# Minibinder variants against YbeY

The target is the bacterial endoribonuclease YbeY.

Target sequence: MKAGEPGLALAVQYAVAEPRLPRWRLRRWAGYALAGAAADGLIDFQAAELNVRLVGQAEGRRLNADFRGRDYATNVLTFEYGVDPLGTARGDIVICAPVLAREAREQKKSFVDHATHLTIHGVLHALGYDHIKVREAKRMEALETRILARMGIADPYLLAD

Starting binder sequence: MPSRKPIEEMTMEDLLDLLEEILENDGPLSPEAREIARAAYELVKESRDDGDPEYAISKVKNLLFYLRFRDPEFAREIERRFFGR

Folding the sequences together gives this model.
């Protein structure tokens, strides 16, 4: 591993099938997100251990109700566990595949482009990025846009419809 | 004395009590689970007097999510004891 390139351990759990989101694609997207976050420097980490769980509508709704108090399925839930003394960031990312598919149709985006953005968004949150305060939100969105641009994906925040 | 209120209504002191119980005696935690729980405990303890309860609650919710998927038997025990399930 070269200096400045963070390590990645990624596990993927498929509670529902989603052929458009194979493990290699999720791993590639997470790698881009980690490289972007490392270059940005806000979060001091050397490696990330991430778990992505793909869920359907019912589990997504249940988890959002249980952990966010909202009785509907949302697109992505993130659970950040901090950076340990060895520099390993840990988190879980729950992706509700049917919600992503619906949102992509409504926003007239390709499913893969939409899922790329939301996966990167989830990885940044799992590292500790926050978008509650305006300054933090602007920094996170700018980083997302830079990462996506390196992958040839249009800026999701321009409402390009 | 365990809280019988929703986590959203727990005070910083309630959260510390919950985390102490998780860390002290409630079955074997994996080393990773113990590290996550200890980090949450230190965050709540350091921010007890001036911290944001909503942020502290979110960190404890993250720990509970971690446990639900990695130690569901222990997670159910915590829910029974602290939330009256």
């Amino acid at each position: 591993m070269k200096a400045g390139e963070p390590g990645l351990a990624l596990a993927v759990q498929y509670a529902v099938a989603e052929p458009r989101l194979p493990r290699w694609r999720l791993r590639r997207w997470a790698g881009y997100a980690l490289a972007g976050a490392a270059a940005d420097g806000l979060i001091d980490f050397q490696a990330a251990e991430l778990n992505v769980r793909l869920v359907g509508q019912a589990e997504g709704r249940r988890l959002n109700a249980d952990f966010r108090g909202r009785d509907y399925a949302t697109n992505v839930l993130t659970f950040e566990y901090g950076v340990d003394p060895l520099g390993t960031a840990r988190g879980d990312i729950v992706i509700c595949a049917p919600v992503l598919a619906r949102e992509a149709r409504e926003q007239k985006k390709s499913f893969v482009d939409h899922a790329t953005h939301l996966t990167i968004h989830g990885v940044l949150h799992a590292l500790g990025y926050d978008h509650i305060k305006v300054r933090e939100a602007k920094r996170m969105e700018a980083l997302e846009t830079r990462i996506l641009a390196r992958m040839g994906i249009a800026d999701p925040y321009l409402l390009a419809d | 004395m365990p809280s019988r209120k929703p986590i959203e209504e727990m005070t910083m002191e309630d959260l510390l009590d919950l985390l102490e119980e998780i860390l002290e005696n409630d079955g074997p935690l994996s080393p990773e689970a113990r590290e996550i729980a200890r980090a949450a405990y230190e965050l709540v303890k350091e921010s007890r007097d001036d911290g944001d309860p909503e942020y502290a609650i979110s960190k404890v919710k993250n720990l509970l999510f971690y446990l639900r998927f990695r130690d569901p038997e222990f997670a159910r025990e915590i829910e029974r004891r602290f939330f009256g399930r």

All structures and binding outcomes described here were predicted by computation, and none was measured.

## 1. Leu43Gln/Ser58Glu

For Leu43Gln/Ser58Glu, predicted binding improved over the starting design. Neither Leu43, in the binder's second helix, nor Ser58, in its third, had kept a steady contact with the target. Gln43 now grazed the target's strand residues Glu80 and Gly82, while Glu58 brushed the target's Arg68. The binder's Asn62 also gained a hydrogen bond to that arginine.

Polar side chains may suit this charged edge of the site, but the swaps came together and neither could be credited alone. Both were carried forward as the parent sequence, the best design so far.

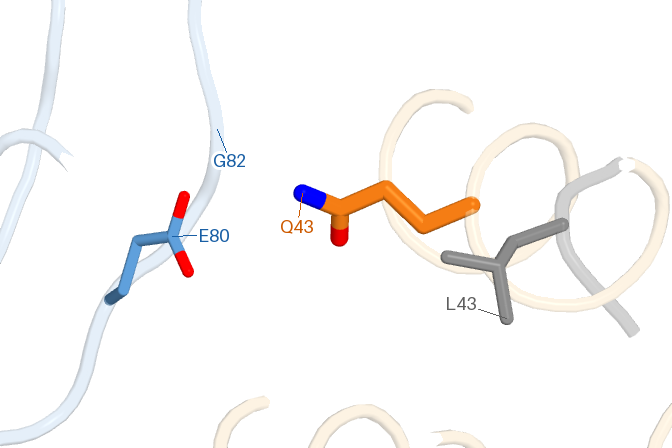
Leu43Gln beside the target's Glu80 and Gly82, with the old side chain in gray, the new one in orange and target residues in blue. These views use one predicted model apiece and draw its polar contacts as dashes; the text goes by what most predictions agree on, which may be fewer bonds.

## 2. Glu32Arg

Under Glu32Arg, the predicted affinity stayed about level with that of the parent sequence. Glu32, in the binder's second helix, had rested against the target's Arg90 and formed a salt bridge with it, while lying near the like-charged Glu49. Arg32 reversed the arrangement, bridging to Glu49 and lying against the like-charged Arg90. Elsewhere, the binder's Glu35 came near another acid, the target's Asp84.

With opposite charges close together on the target, either charge at position 32 apparently found both a partner and a source of repulsion. The parent kept Glu32.

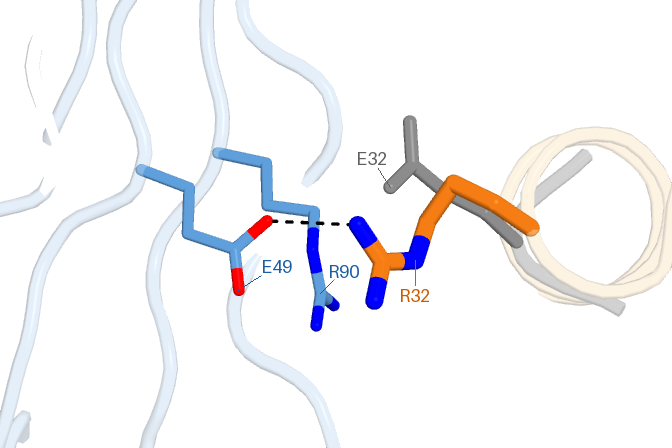
Glu32Arg with the target's Glu49 and Arg90.

## 3. Glu32Tyr

In the Glu32Tyr variant, predicted recognition of the target was poorer than in the parent sequence. Tyrosine still lay against the target's Arg90 and escaped the repulsion from Glu49, but it offered only a hydrogen bond where glutamate had made a salt bridge. Since glutamate and arginine had fared alike, the position seemed to benefit from an ion pair with either neighbor, which a neutral ring could not supply. The swap was dropped.

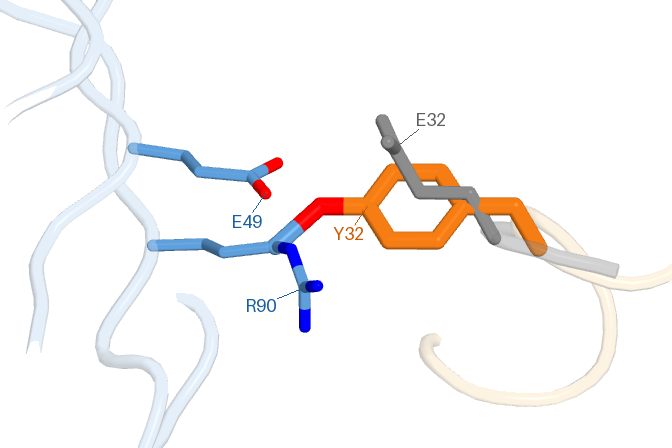
Glu32Tyr with the target's Glu49 and Arg90.

## 4. Asp14Glu/Ile36Leu

Following Asp14Glu/Ile36Leu, the modelled complex showed severely impaired binding relative to the parent sequence. Position 14, in the binder's first helix, had no steady target contact with either acid. In the second helix, Leu36 leaned on the target's Tyr81, as Ile36 had.

The differences appeared elsewhere: the binder's Glu32 lost its packing and salt bridge with the target's Arg90, and the binder's Glu58 came close to the like-charged Glu80 of the target. These conservative swaps may have altered how the helices sat, although this variant could not separate their effects. Neither was kept.

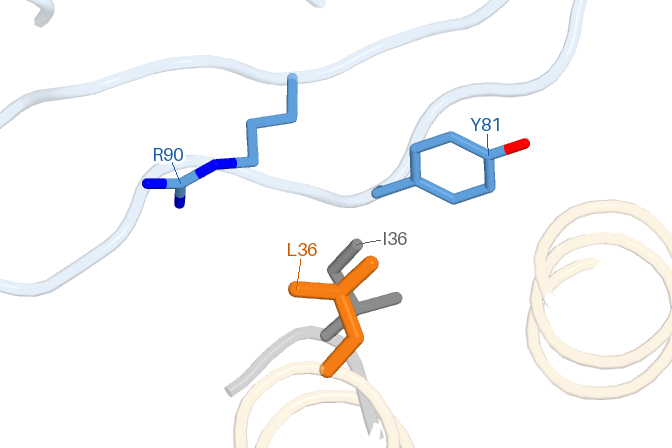
Ile36Leu with the target's Tyr81 and Arg90.

## 5. Glu32Gly/Asn62Met

The predicted grip of the Glu32Gly/Asn62Met variant was looser than that of the parent sequence. With no side chain, Gly32 gave up the salt bridge and only skimmed the target's Arg90. Asn62, in the binder's third helix, had fitted against the target's Phe79 and Tyr81 while hydrogen bonding to Arg68 and the Glu80 backbone. Methionine, which lacks the amide, kept only the Tyr81 contact.

The binder's Lys59 also lost its salt bridge to Glu80, and the binder's own Arg68 lost its hold on the target's Asp66 and Phe67. A new hydrogen bond from the binder's Lys61 to the Asp66 backbone, and packing of its Phe69 against the target's Gln13, evidently did not compensate. Either swap could have contributed, and both were dropped.

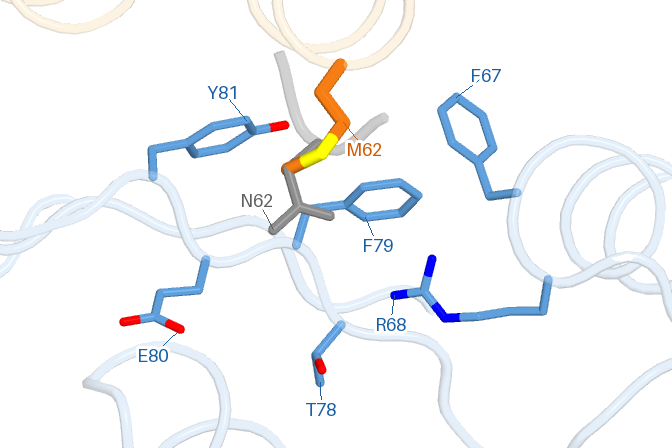
Asn62Met with the target's Phe67, Arg68, Thr78, Phe79, Glu80 and Tyr81.

## 6. Gln43Ile/Asn62His

For Gln43Ile/Asn62His, predicted binding deteriorated sharply from the parent sequence. Ile43 lost the light contacts that glutamine had made with the target's Glu80 and Gly82. His62 lay against the target's Phe79, Glu80 and Tyr81 and preserved the backbone hydrogen bond, but not the bond to the target's Arg68. The binder shifted on the target, and its Glu32 no longer bridged to Arg90.

The bulkier ring may have been hard to accommodate against the strand, though the swap at 43 could equally have mattered. The parent was retained.

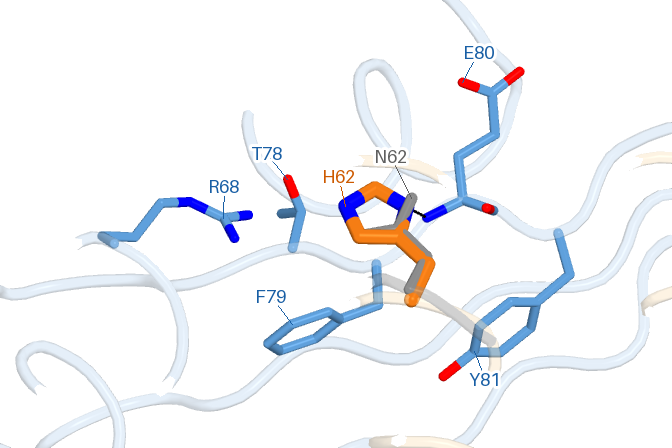
Asn62His with the target's Arg68, Thr78, Phe79, Glu80 and Tyr81.

## 7. Glu58Gly/Lys59Asn

Under Glu58Gly/Lys59Asn, the computed affinity fell far below that of the parent sequence. In the binder's third helix, Glu58 had lightly touched the target's Arg68, and Lys59 had formed a salt bridge with the target's Glu80. Neither replacement made a steady contact. The binder's Glu32 also moved away from the target's Arg90 and Glu49.

Asparagine is short and uncharged, and glycine tends to destabilize a helix, so a lost ion pair and a less stable helix were both plausible causes. Neither swap was carried forward.

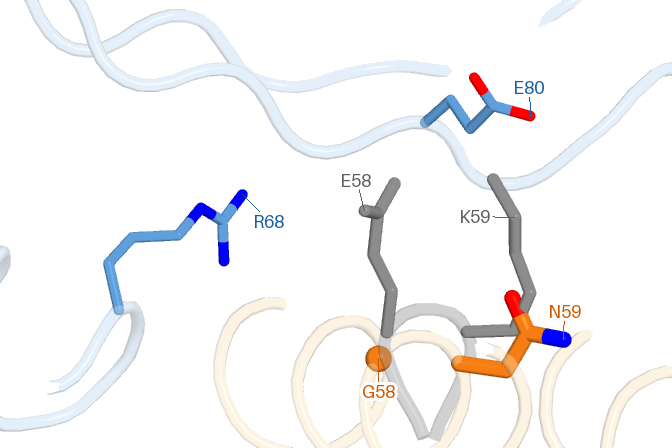
Glu58Gly/Lys59Asn with the target's Arg68 and Glu80.

## 8. Arg70Phe

In the Arg70Phe variant, predicted recognition was far poorer than in the parent sequence. Arg70, in the binder's third helix, had formed a salt bridge with Asp92 on a target strand. Phenylalanine made only glancing contact with Asp92 and Asn51, and the binder's Phe65 lost its packing against the target's Leu63 and Val94.

This single swap suggested that the salt bridge both satisfied the aspartate and helped seat Phe65 in the neighboring hydrophobic patch. Arg70 stayed.

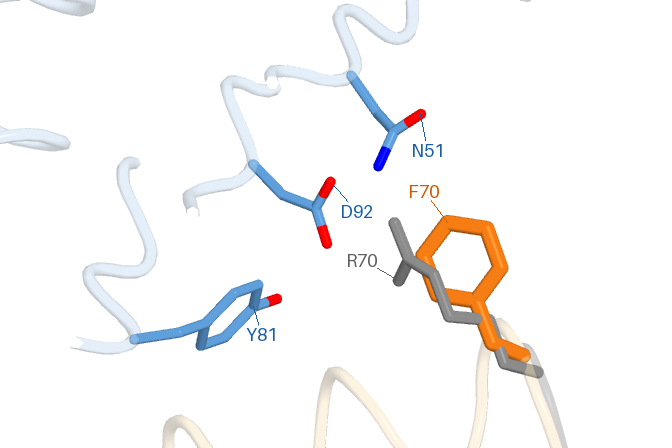
Arg70Phe with the target's Asn51, Tyr81 and Asp92.

## 9. Ala39Phe

Following Ala39Phe, the complex showed improved predicted binding over the parent sequence. Ala39, in the binder's second helix, had only just reached the target's Tyr81. Phenylalanine extended across the target's Glu80, Tyr81 and Gly82.

The ring probably filled space that alanine had left open, helped by the absence of a side chain on Gly82. Phe39 joined Gln43 and Glu58 in the new parent sequence.

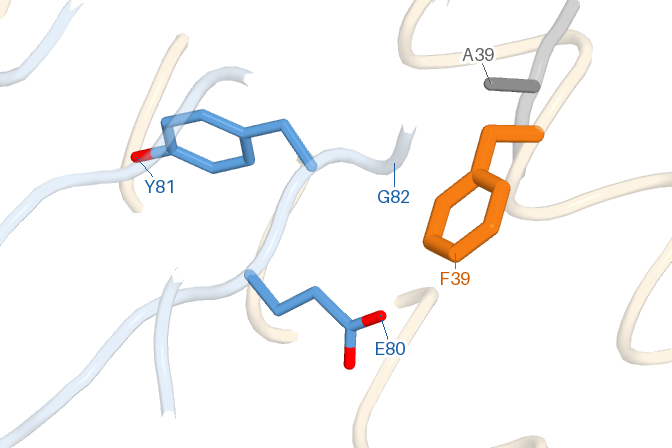
Ala39Phe with the target's Glu80, Tyr81 and Gly82.

## 10. Ala40Ile

The predicted grip of the Ala40Ile variant neither tightened nor loosened appreciably against the new parent sequence. Position 40 followed Phe39 in the binder's second helix, but neither alanine nor isoleucine held a target contact there, so the added bulk covered no new target surface. The binder's Asn62 lost its packing with the target's Tyr81 and its hydrogen bond to the Glu80 backbone, and the contacts did not explain why this carried no clear cost. Ala40 was retained.

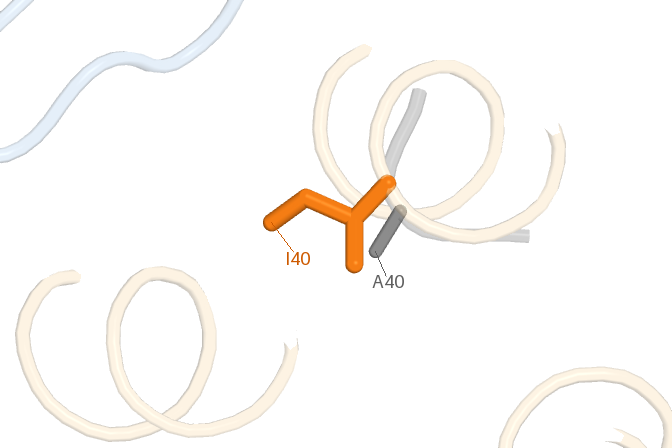
Ala40Ile, with no target residue close enough to be drawn.

## 11. Phe69Tyr/Phe82Met

For Phe69Tyr/Phe82Met, predicted binding deteriorated relative to the parent sequence. Phe69, in the binder's third helix, had nestled against the target's Arg53 and Leu63. Tyr69 lost Arg53 and only grazed Leu63 and Glu59, although the binder's Glu35 gained contact with the target's loop residue Pro85. Position 82, in the binder's fourth helix, had no steady target contact before or after.

The added hydroxyl may have displaced the ring, but an effect of Met82 on the binder's fold could not be excluded. Both swaps were dropped.

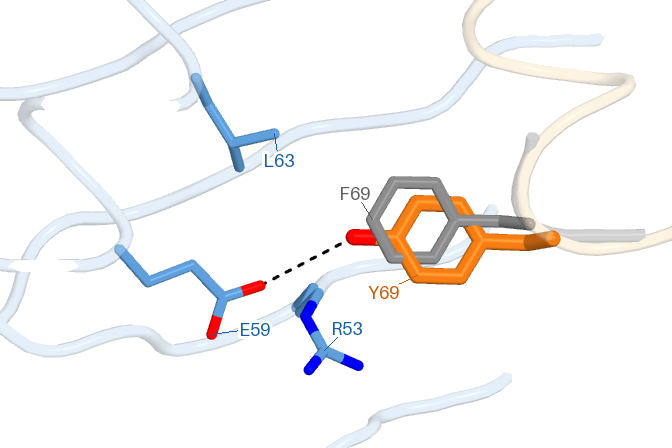
Phe69Tyr with the target's Arg53, Glu59 and Leu63.

## 12. Lys45Arg

Under Lys45Arg, the predicted affinity hardly moved from that of the parent sequence. Neither side chain at this position in the binder's second helix engaged the target steadily. Exchanging one positive residue for another away from the interface presumably changed little, and the parent kept Lys45.

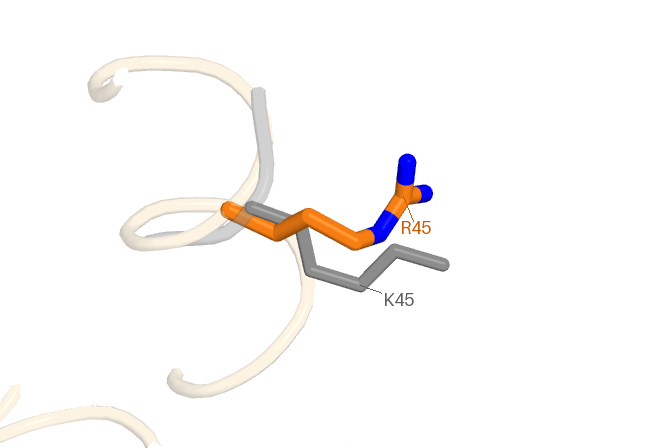
Lys45Arg, with no target residue near enough to be shown.

## 13. Phe39Lys

In the Phe39Lys variant, computed recognition was poorer than in the parent sequence. Lysine gave up the ring's packing across the target's Glu80, Tyr81 and Gly82, and instead hydrogen bonded to the backbone of the target's Val83. The binder's Glu35 also came to rest against the target's Asp84.

Since phenylalanine had now outperformed both alanine and lysine, broad coverage of the strand appeared to matter more than reach or a polar bond. Phe39 stayed.

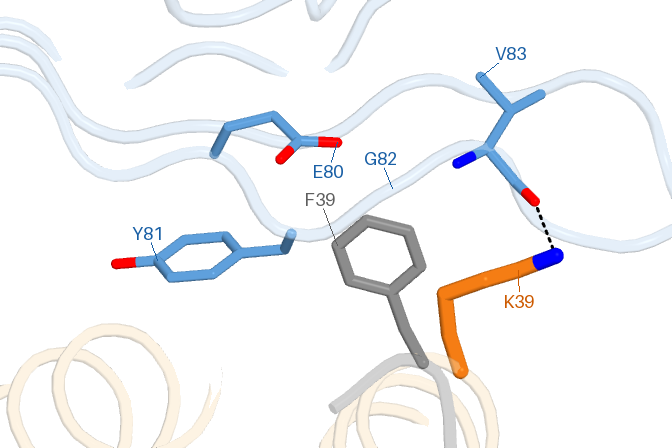
Phe39Lys with the target's Glu80, Tyr81, Gly82 and Val83.

## 14. Ile36Leu

Following Ile36Leu alone, the complex showed impaired predicted binding relative to the parent sequence. Both isomers lay against the target's Tyr81, so the contacts did not explain the loss, though isoleucine's branching may have fitted the ring better.

The swap could therefore have contributed to the larger decline in variant 4, but that variant had a different parent and Asp14Glu was never tried alone. Ile36 was retained.

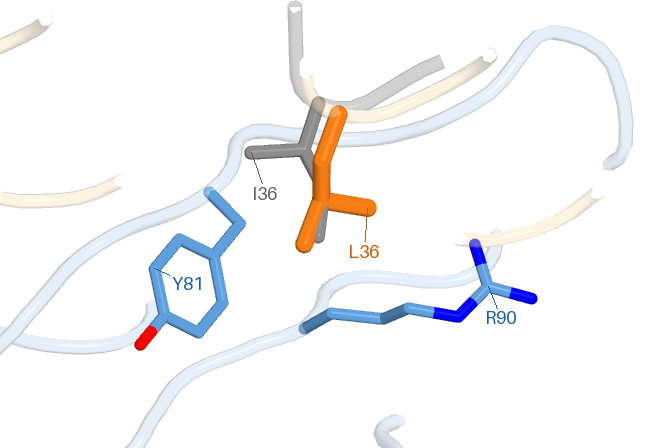
Ile36Leu with the target's Tyr81 and Arg90.

## 15. Lys61Arg

The predicted grip of the Lys61Arg variant was about as tight as that of the parent sequence. In the binder's third helix, both side chains rested against Phe67 on a target helix, and either long chain presumably covered the ring adequately. A new contact between the binder's Glu35 and the target's Pro85 brought no clear benefit. Lys61 was kept.

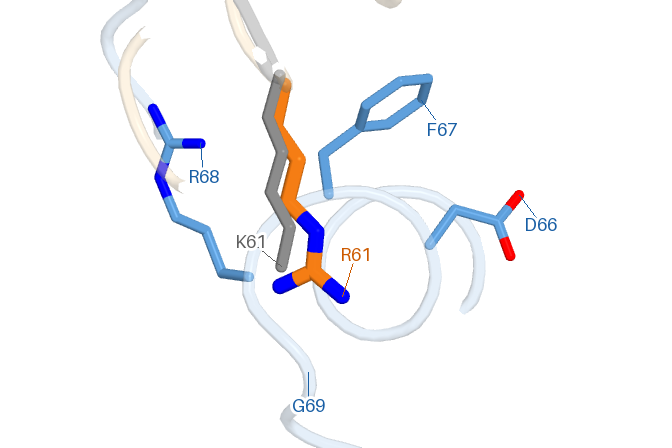
Lys61Arg with the target's Asp66, Phe67, Arg68 and Gly69.

## The final design and what YbeY wants from a binder

The best design was variant 9, which carried Ala39Phe/Leu43Gln/Ser58Glu. It was predicted to bind far better than the starting design, with a confidently modelled interface.

Final binder sequence: MPSRKPIEEMTMEDLLDLLEEILENDGPLSPEAREIARFAYEQVKESRDDGDPEYAIEKVKNLLFYLRFRDPEFAREIERRFFGR

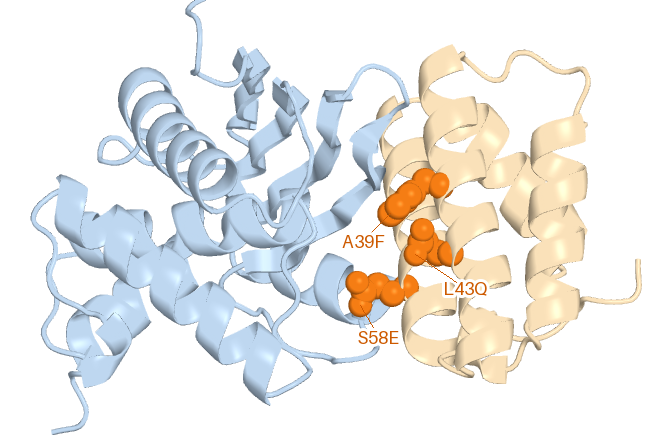
The whole final complex, with the target in pale blue, the binder in pale orange and the side chains that differ from the start as orange spheres.

The predictions favored close coverage of the target strand around Tyr81, with an aromatic ring at binder position 39 and isoleucine rather than leucine at 36. The binder's Asn62 and Tyr66 also met this strand. Beside it, the binder's Phe65 occupied the patch formed by the target's Leu63, Phe67, Phe79, Asp92 and Val94. The binder's Phe69 covered Arg53 and Leu63, and either lysine or arginine at 61 covered Phe67.

Around this core, the models favored complementary charges: binder Arg70 with target Asp92, binder Lys59 with target Glu80, and either glutamate or arginine at binder position 32 for the target's Arg90 or Glu49. The binder's Arg68 also paired with the target's Asp66, although it, Phe65 and Tyr66 were never varied. Gln43 and Glu58 were favored as a pair at the rim.

The predictions argued most directly against trading the charges at 32 or 70 for neutral rings, or the ring at 39 for lysine. Replacing Lys59, Asn62 or Phe69 also accompanied weaker predicted binding, but only in double swaps. The swaps at 40 and 45, which did not reach the target, offered no predicted gain.